# A nanobody against UPF0102 protein ENH93_03745

Target, UPF0102 protein ENH93_03745 from Gammaproteobacteria: MKPNDNTRHQSGPQPVAPAKRRATGLAHEVLAAQYLTRQGLHLIESNFNCRVGEIDLIMKDEDTLVFVEVRYRTRADFMDPVTSVDYRKQKKLLRSATTYLKYRGLTDRVPCRIDVLGIRQSGRQGETEFNWIKNAIQQRY

Starting nanobody (VHH): QVQLQESGGGLVQAGGSLRLSCAASGSVSSKDVFGWYRQAPGKQREFVAISGPTFILYAGSVKGRFTISRDNAKNTVYLQMNSLEPEDTAVYYCNVLVGNTIYWGQGTQVTVSA

Predicted complex (target, then binder):
Amino acid sequence: MKPNDNTRHQSGPQPVAPAKRRATGLAHEVLAAQYLTRQGLHLIESNFNCRVGEIDLIMKDEDTLVFVEVRYRTRADFMDPVTSVDYRKQKKLLRSATTYLKYRGLTDRVPCRIDVLGIRQSGRQGETEFNWIKNAIQQRY
Amino acid sequence: QVQLQESGGGLVQAGGSLRLSCAASGSVSSKDVFGWYRQAPGKQREFVAISGPTFILYAGSVKGRFTISRDNAKNTVYLQMNSLEPEDTAVYYCNVLVGNTIYWGQGTQVTVSA
Repeated sequence: MKPNDNTRHQSGPQPVAPAKRRATGLAHEVLAAQYLTRQGLHLIESNFNCRVGEIDLIMKDEDTLVFVEVRYRTRADFMDPVTSVDYRKQKKLLRSATTYLKYRGLTDRVPCRIDVLGIRQSGRQGETEFNWIKNAIQQRY
Repeated sequence: QVQLQESGGGLVQAGGSLRLSCAASGSVSSKDVFGWYRQAPGKQREFVAISGPTFILYAGSVKGRFTISRDNAKNTVYLQMNSLEPEDTAVYYCNVLVGNTIYWGQGTQVTVSA
């Protein structure tokens, strides 16, 4: 099963996917992009899908390619969004990142890392809170 | 705490212009990131524009027609909407990112008649 080729950007001016949550109506990837762009990262691609998994956001931090896993919580426990990414999901994310690098001809040509970004609705008036963990998922040898 | 109030919506004929305002109260600085989003009936909320301290970003569907700007003395962000089309009909929301939190306004209706 190949990833969905919709990652080839079916139309040029498309915004990031809209939210599906009733309170904000926004896709969490759009909110994540707003946050990470404010932190200085540049958006390369969203919603990359391949046979082994998916990547929510692919960003650039200077020369470093950053793969971002976006985790959304409706409850208040935001202390460790990395804990919410279990070992099986971490392995899929590593495989998806490797697949992306091969697909783009970037294997061993750029520094890269995997970050986790937690998103939580605080409940009042729809505030959105972020918890960004850089280099949260690393390949172990 | 931050509260946002949008204004300037209304009914306009296609081809016309509107200027939306979003006034922020509370602790907001010139370094904070403002955004405009919109939600048409029966559809999901979508990104329109983001204004940060050193960058501006637009959705492709509005680039060239809409301009985001801000007045830091008034803690107010604006969305100038030109060449309006019926497809721009939506409730427009502003937001602001302060620290690690986005605060949302209540929205203002924009209706573009053919």

The target site combines a helical face spanning Val30 to Gln39, the loop before it, and a strand from Glu127 to Phe130 with its preceding loop. All structures and binding effects here are computed, and none is measured. Numbering runs sequentially along each chain, without an antibody scheme. Each step makes replacements in the running best, initially the starting design.

## The CDRs across the helix and strand

In step 1, V33W and T101I together render the binder stickier in the prediction. The starting design has no reliable placement, whereas binder Trp33 now lies against target Thr37 and Arg38, and binder Ile101 against target Glu127. The broad indole plausibly suits arginine's long side chain, though neither replacement is tested alone. Both are kept.

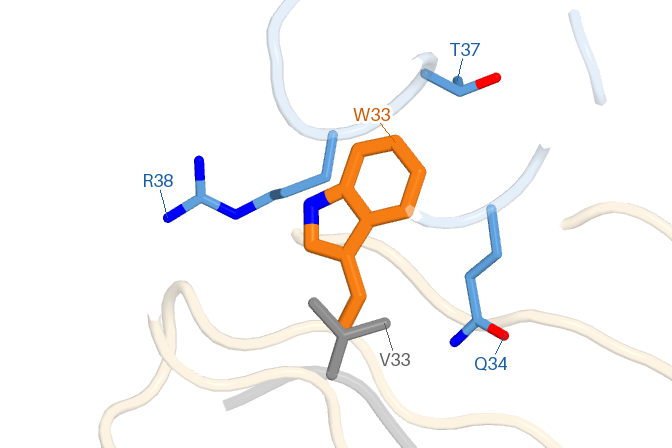
V33W beside target Gln34, Thr37 and Arg38, with the old side chain gray, the new one orange and target residues blue. These views use one predicted model apiece and draw its polar contacts as dashes; the text counts only contacts that most of the models share.

Step 2 makes K31P, I56L and I101W, and of the two designs, the running best is by far the better predicted binder. Previously binder Ile101 meets target Glu127, binder Lys31 grazes target Arg38, and binder Ile56 has no lasting contact. The variant cannot be placed reliably, perhaps because proline constrains CDR1 or tryptophan crowds the strand.

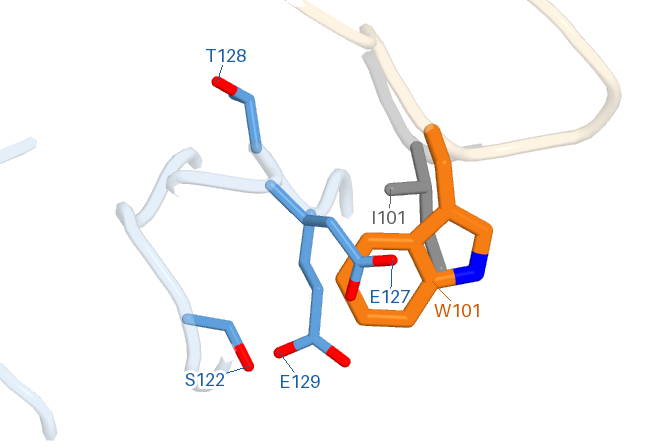
I101W near target Glu127, Thr128 and Glu129.

Step 3 brings K31D and I102M, giving a stronger binder by the model's reckoning. Binder Asp31 forms a backbone hydrogen bond to target Arg38, whose positive charge may suit aspartate better than lysine. Binder Met102, like isoleucine before it, rests on target Leu31, Thr128 and Phe130 and pairs backbones with Thr128. The pose shifts, and binder Arg45 reaches target Leu26. Both replacements carry forward.

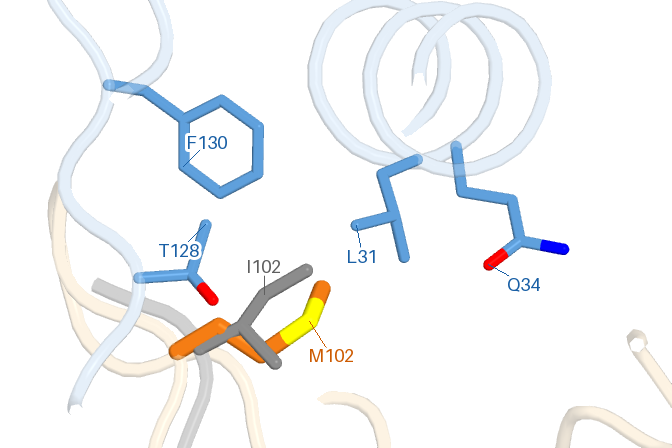
I102M among target Leu31, Gln34, Thr128 and Phe130.

In step 4, I50V and V98K leave the binder less sticky in the model. Binder Ile50 sits against target Gln34, which the shorter valine only brushes, while binder position 98 has no stable contact either way. As the pose moves, the framework gains contacts with target Val30 and Gly126 but loses Gly25, so the cause is uncertain.

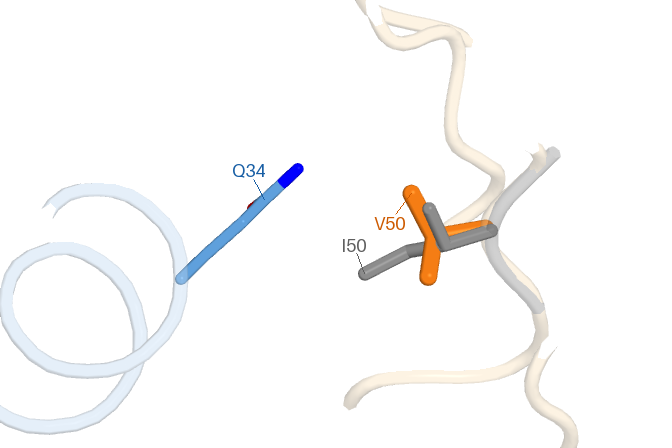
I50V beside target Gln34, with the old binder laid onto the new pose.

Step 5 combines W33I, P53E and M102I, and the prediction favors the running best by a wide margin. Binder Ile33 retains target Thr37 and Arg38 and adds Gln34, binder position 53 stays out of steady contact, and binder Ile102 loses packing against target Thr128 while keeping the backbone bond. Other contacts form, but binder Gln44 and Arg45 release target Gly25 and Leu26. These mixed changes do not explain so large a drop.

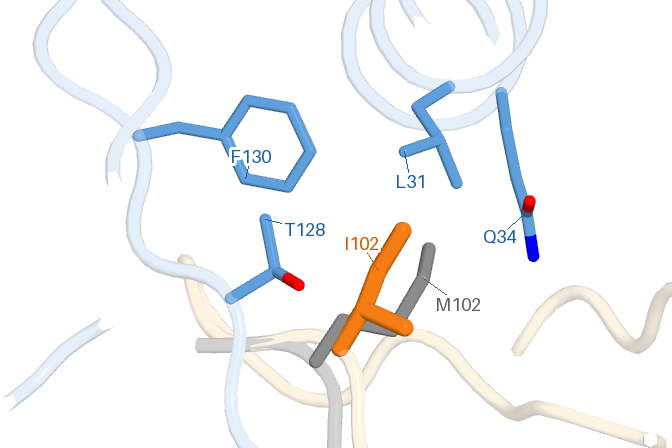
M102I among target Leu31, Gln34, Thr128 and Phe130.

Step 6, with D32S, I50V and I101M, gives a weaker binder as the model judges it. Binder position 32 still grazes target Arg38, binder Val50 keeps target Gln34, and binder Met101 extends from target Glu127 to Glu129. The contacts offer no clear cause, though shortening binder Ile50 again accompanies a loss.

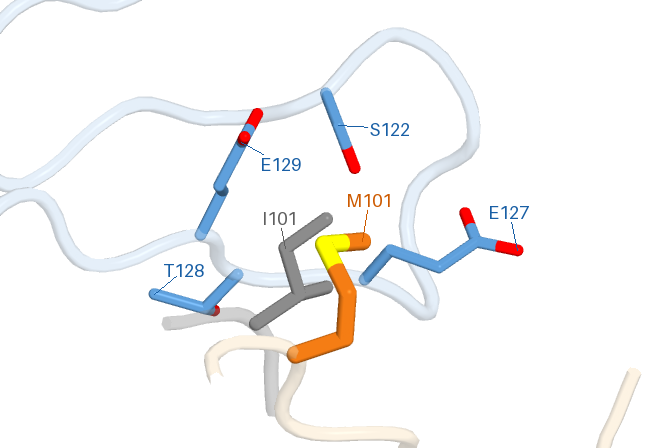
I101M near target Glu127, Thr128 and Glu129.

## Around target Tyr35, Arg38 and the strand edge

In step 7, N100R, M102L and Y103R are predicted to make the binder less sticky. Binder Arg100 and Arg103 form salt bridges with target Glu129 and Glu127 respectively, and binder Leu102 keeps methionine's partners. However, the asparagine's hydrogen bond to target Tyr35 and the tyrosine's packing against target Glu127 disappear, as does contact with target Leu26. Exposed salt bridges compete with water and may not repay those losses.

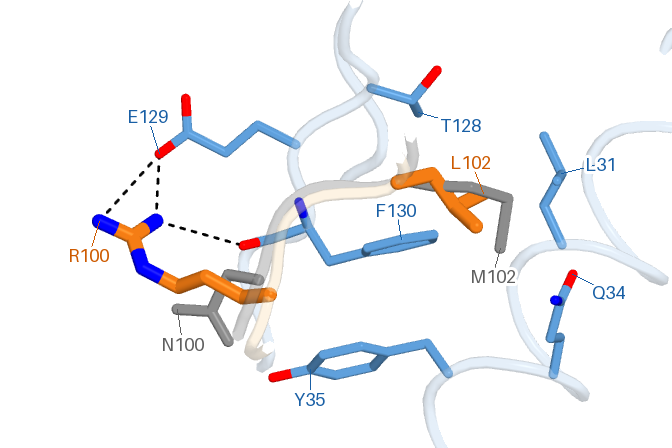
M102L and N100R with target Leu31, Tyr35, Glu129 and Phe130.

Step 8 pairs L97I with G99E, and between the two designs, the running best is expected to bind far better. Binder Leu97 nestles among target Tyr35, Arg38 and Phe130, while binder Gly99 skims target Tyr35 and Gln39. The variant has no dependable pose. Branching nearer the backbone may spoil leucine's fit, or glutamate may disturb a turn that glycine allows.

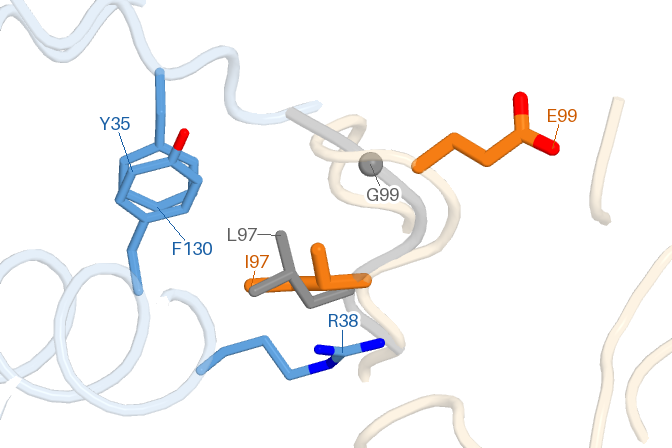
L97I and G99E near target Tyr35, Arg38 and Phe130, with the variant laid onto the earlier pose.

Step 9 introduces N100S, M102L and Y103I, which the model rates a much weaker combination. Binder positions 100 and 102 keep their backbone bonds to the strand. Yet binder Ser100 lacks the hydrogen bond to target Tyr35, binder Ile103 only brushes the target Glu127 that tyrosine covered, and the framework leaves target Gly25 and Leu26. Backbone pairing alone seems insufficient.

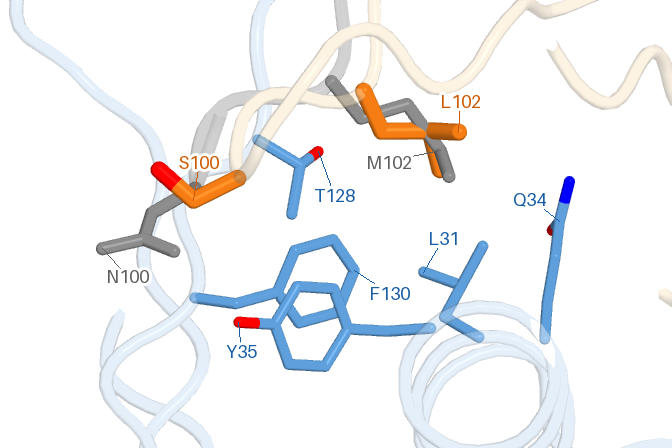
M102L and N100S with target Leu31, Tyr35, Thr128 and Phe130.

In step 10, W33R and N100D render the modelled binder far less sticky. They remove the indole lying on target Thr37 and Arg38 and the amide bonded to target Tyr35, and no trustworthy placement remains. Repulsion between the new arginine and target Arg38 is one possible cause.

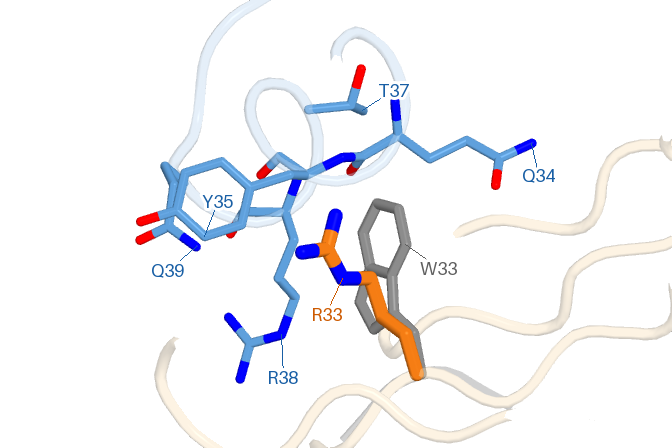
W33R near target Gln34, Thr37 and Arg38, with the variant laid onto the earlier pose.

Step 11 tries L97Y and Y103S, and the running best is much the better binder in the prediction. The variant finds no settled pose. Tyrosine may be too large for leucine's place among target Tyr35, Arg38 and Phe130, and serine too small to replace the ring against target Glu127.

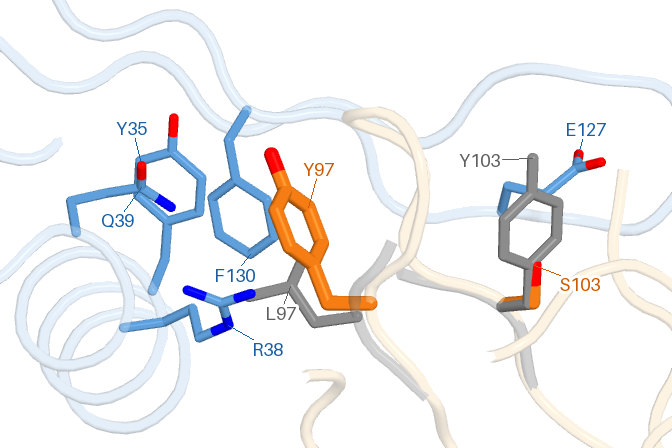
L97Y and Y103S near target Tyr35, Arg38, Glu127 and Phe130, with the variant laid onto the earlier pose.

Step 12, G99L with Y103F, yields a weaker binder by the model's estimate. Binder Phe103 preserves the packing against target Glu127, while binder Leu99 grazes target Tyr35 but no longer Gln39. The pose shifts, breaking the bond from binder Asp31 to target Arg38 and the contact with target Gly25. The cost may therefore arise away from the replaced residues.

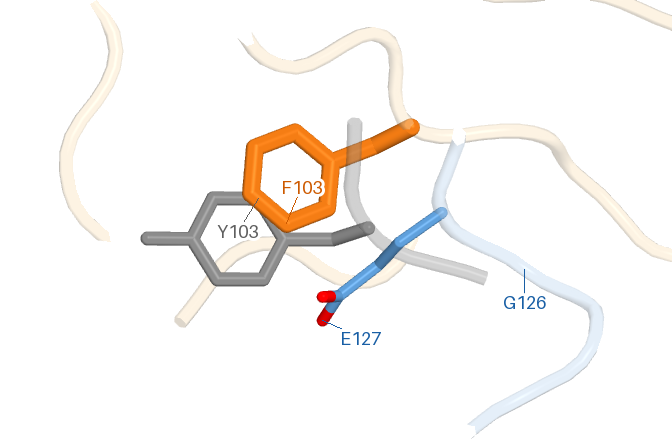
Y103F beside target Gly126 and Glu127.

In step 13, W33I, I101T and M102I are computed to leave the binder far less sticky. The old side chains cover target Thr37 and Arg38, Glu127, and the patch around Leu31 and Phe130, respectively. The variant cannot be positioned with confidence, possibly because helix and strand contacts are weakened together.

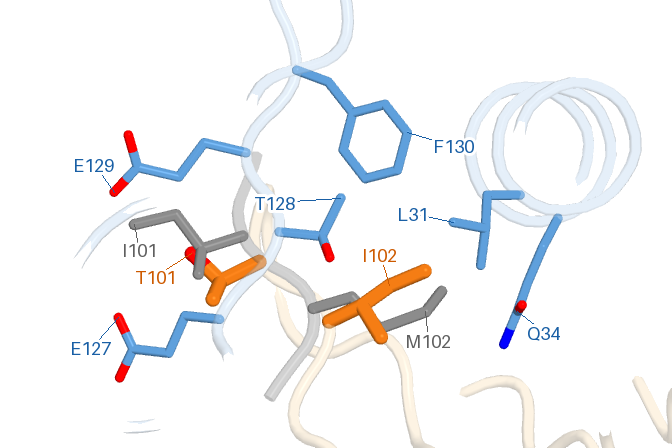
M102I and I101T with target Leu31, Glu127, Thr128 and Phe130.

## CDR2 and the neighboring contact surface

Step 14 makes P53E, F55Y and I56L, and of the two designs, the variant is the better predicted binder. Binder Tyr55 settles against target Thr37, where phenylalanine had no lasting contact. Binder positions 53 and 56 remain without steady partners. This points to tyrosine, whose hydroxyl may suit a polar rim, but its effect is not isolated. All three are kept.

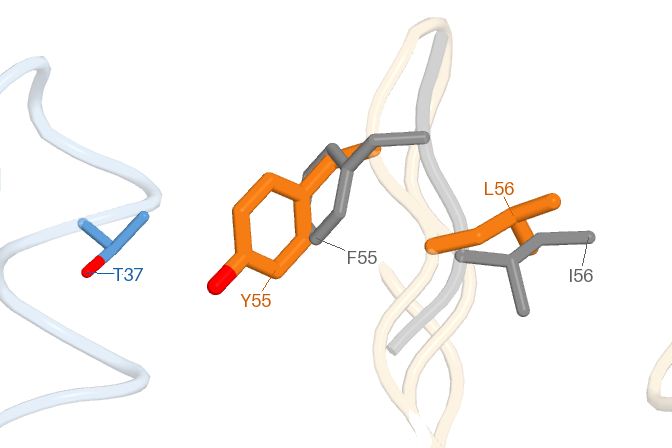
F55Y and I56L with target Thr37.

Step 15, L57R with M102I, gives about as good a binder as the running best by the model's reckoning. Binder position 57 has no stable contact before or after. In a shifted pose, binder Ile102 loses target Gln34 but keeps Leu31, Phe130 and the backbone bond to Thr128. Methionine thus appears replaceable here, though the running best stays unchanged.

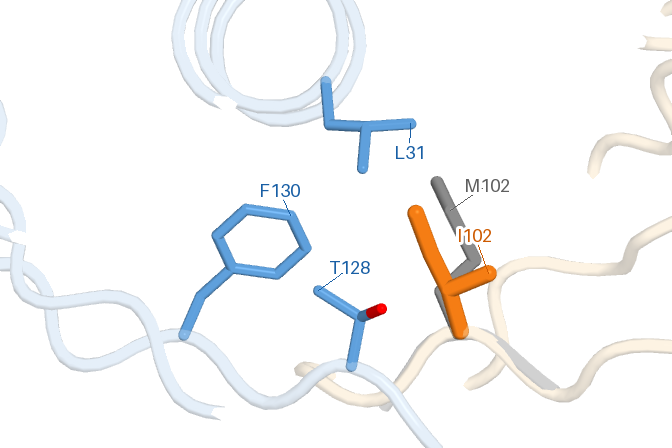
M102I near target Leu31, Thr128 and Phe130, with the old binder laid onto the new pose.

Step 16 applies W33I, I101T and M102I to the current running best, making it far less sticky in the prediction. Beforehand, binder Trp33 covers target Thr37 and Arg38, and binder Ile101 spans target Glu127 and Glu129. Afterward there is no reliable pose. Since step 15 tolerates M102I, the other two replacements are the likelier causes.

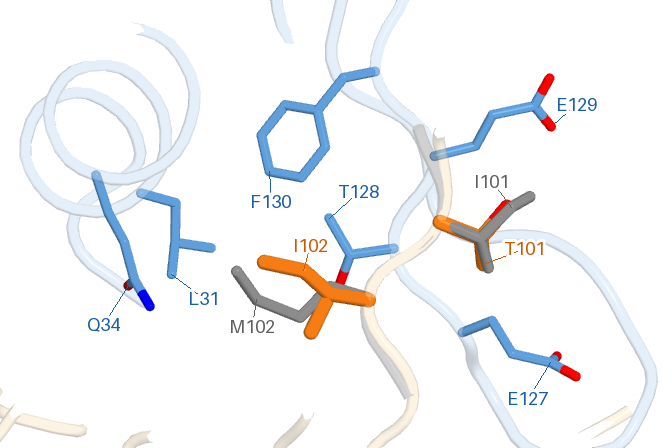
M102I and I101T near target Leu31, Glu127, Glu129 and Phe130, with the variant laid onto the earlier pose.

## The whole interface

The overall best comes from step 14 and carries K31D, V33W, P53E, F55Y, I56L, T101I and I102M. It is predicted to bind far better than the start, with a confidently modelled interface.

Final sequence: QVQLQESGGGLVQAGGSLRLSCAASGSVSSDDWFGWYRQAPGKQREFVAISGETYLLYAGSVKGRFTISRDNAKNTVYLQMNSLEPEDTAVYYCNVLVGNIMYWGQGTQVTVSA

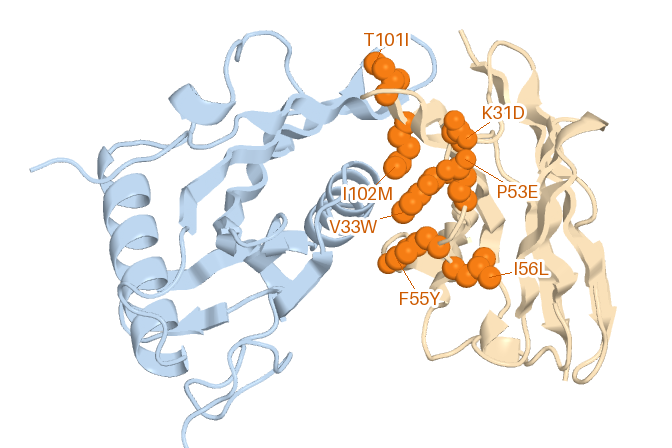
The final complex, with the target pale blue, the binder pale orange and side chains that differ from the start as orange spheres.

Along the helix, the predictions favor aromatic cover: binder Trp33 over target Thr37 and Arg38, and binder Tyr55 beside that threonine. Binder Asp31 bonds through its backbone to target Arg38, binder Ile50 meets target Gln34, and binder Leu97 fits between helix and strand. The binder's framework adds support through Tyr37, Gln44, Phe47 and Trp104.

Along the strand, they favor backbone pairing of binder Asn100 and Met102 with target Phe130 and Thr128. Binder position 102 suits a hydrophobic side chain against target Leu31 and Phe130, while binder Ile101 and Tyr103 lie against the target's glutamates.

Because replacements come in groups, the cautions are inferences. The predictions disfavor designs that give up binder Trp33 or Ile101, shorten Ile50, reshape Leu97, enlarge Gly99, or replace Asn100 and Tyr103, even in exchange for salt bridges.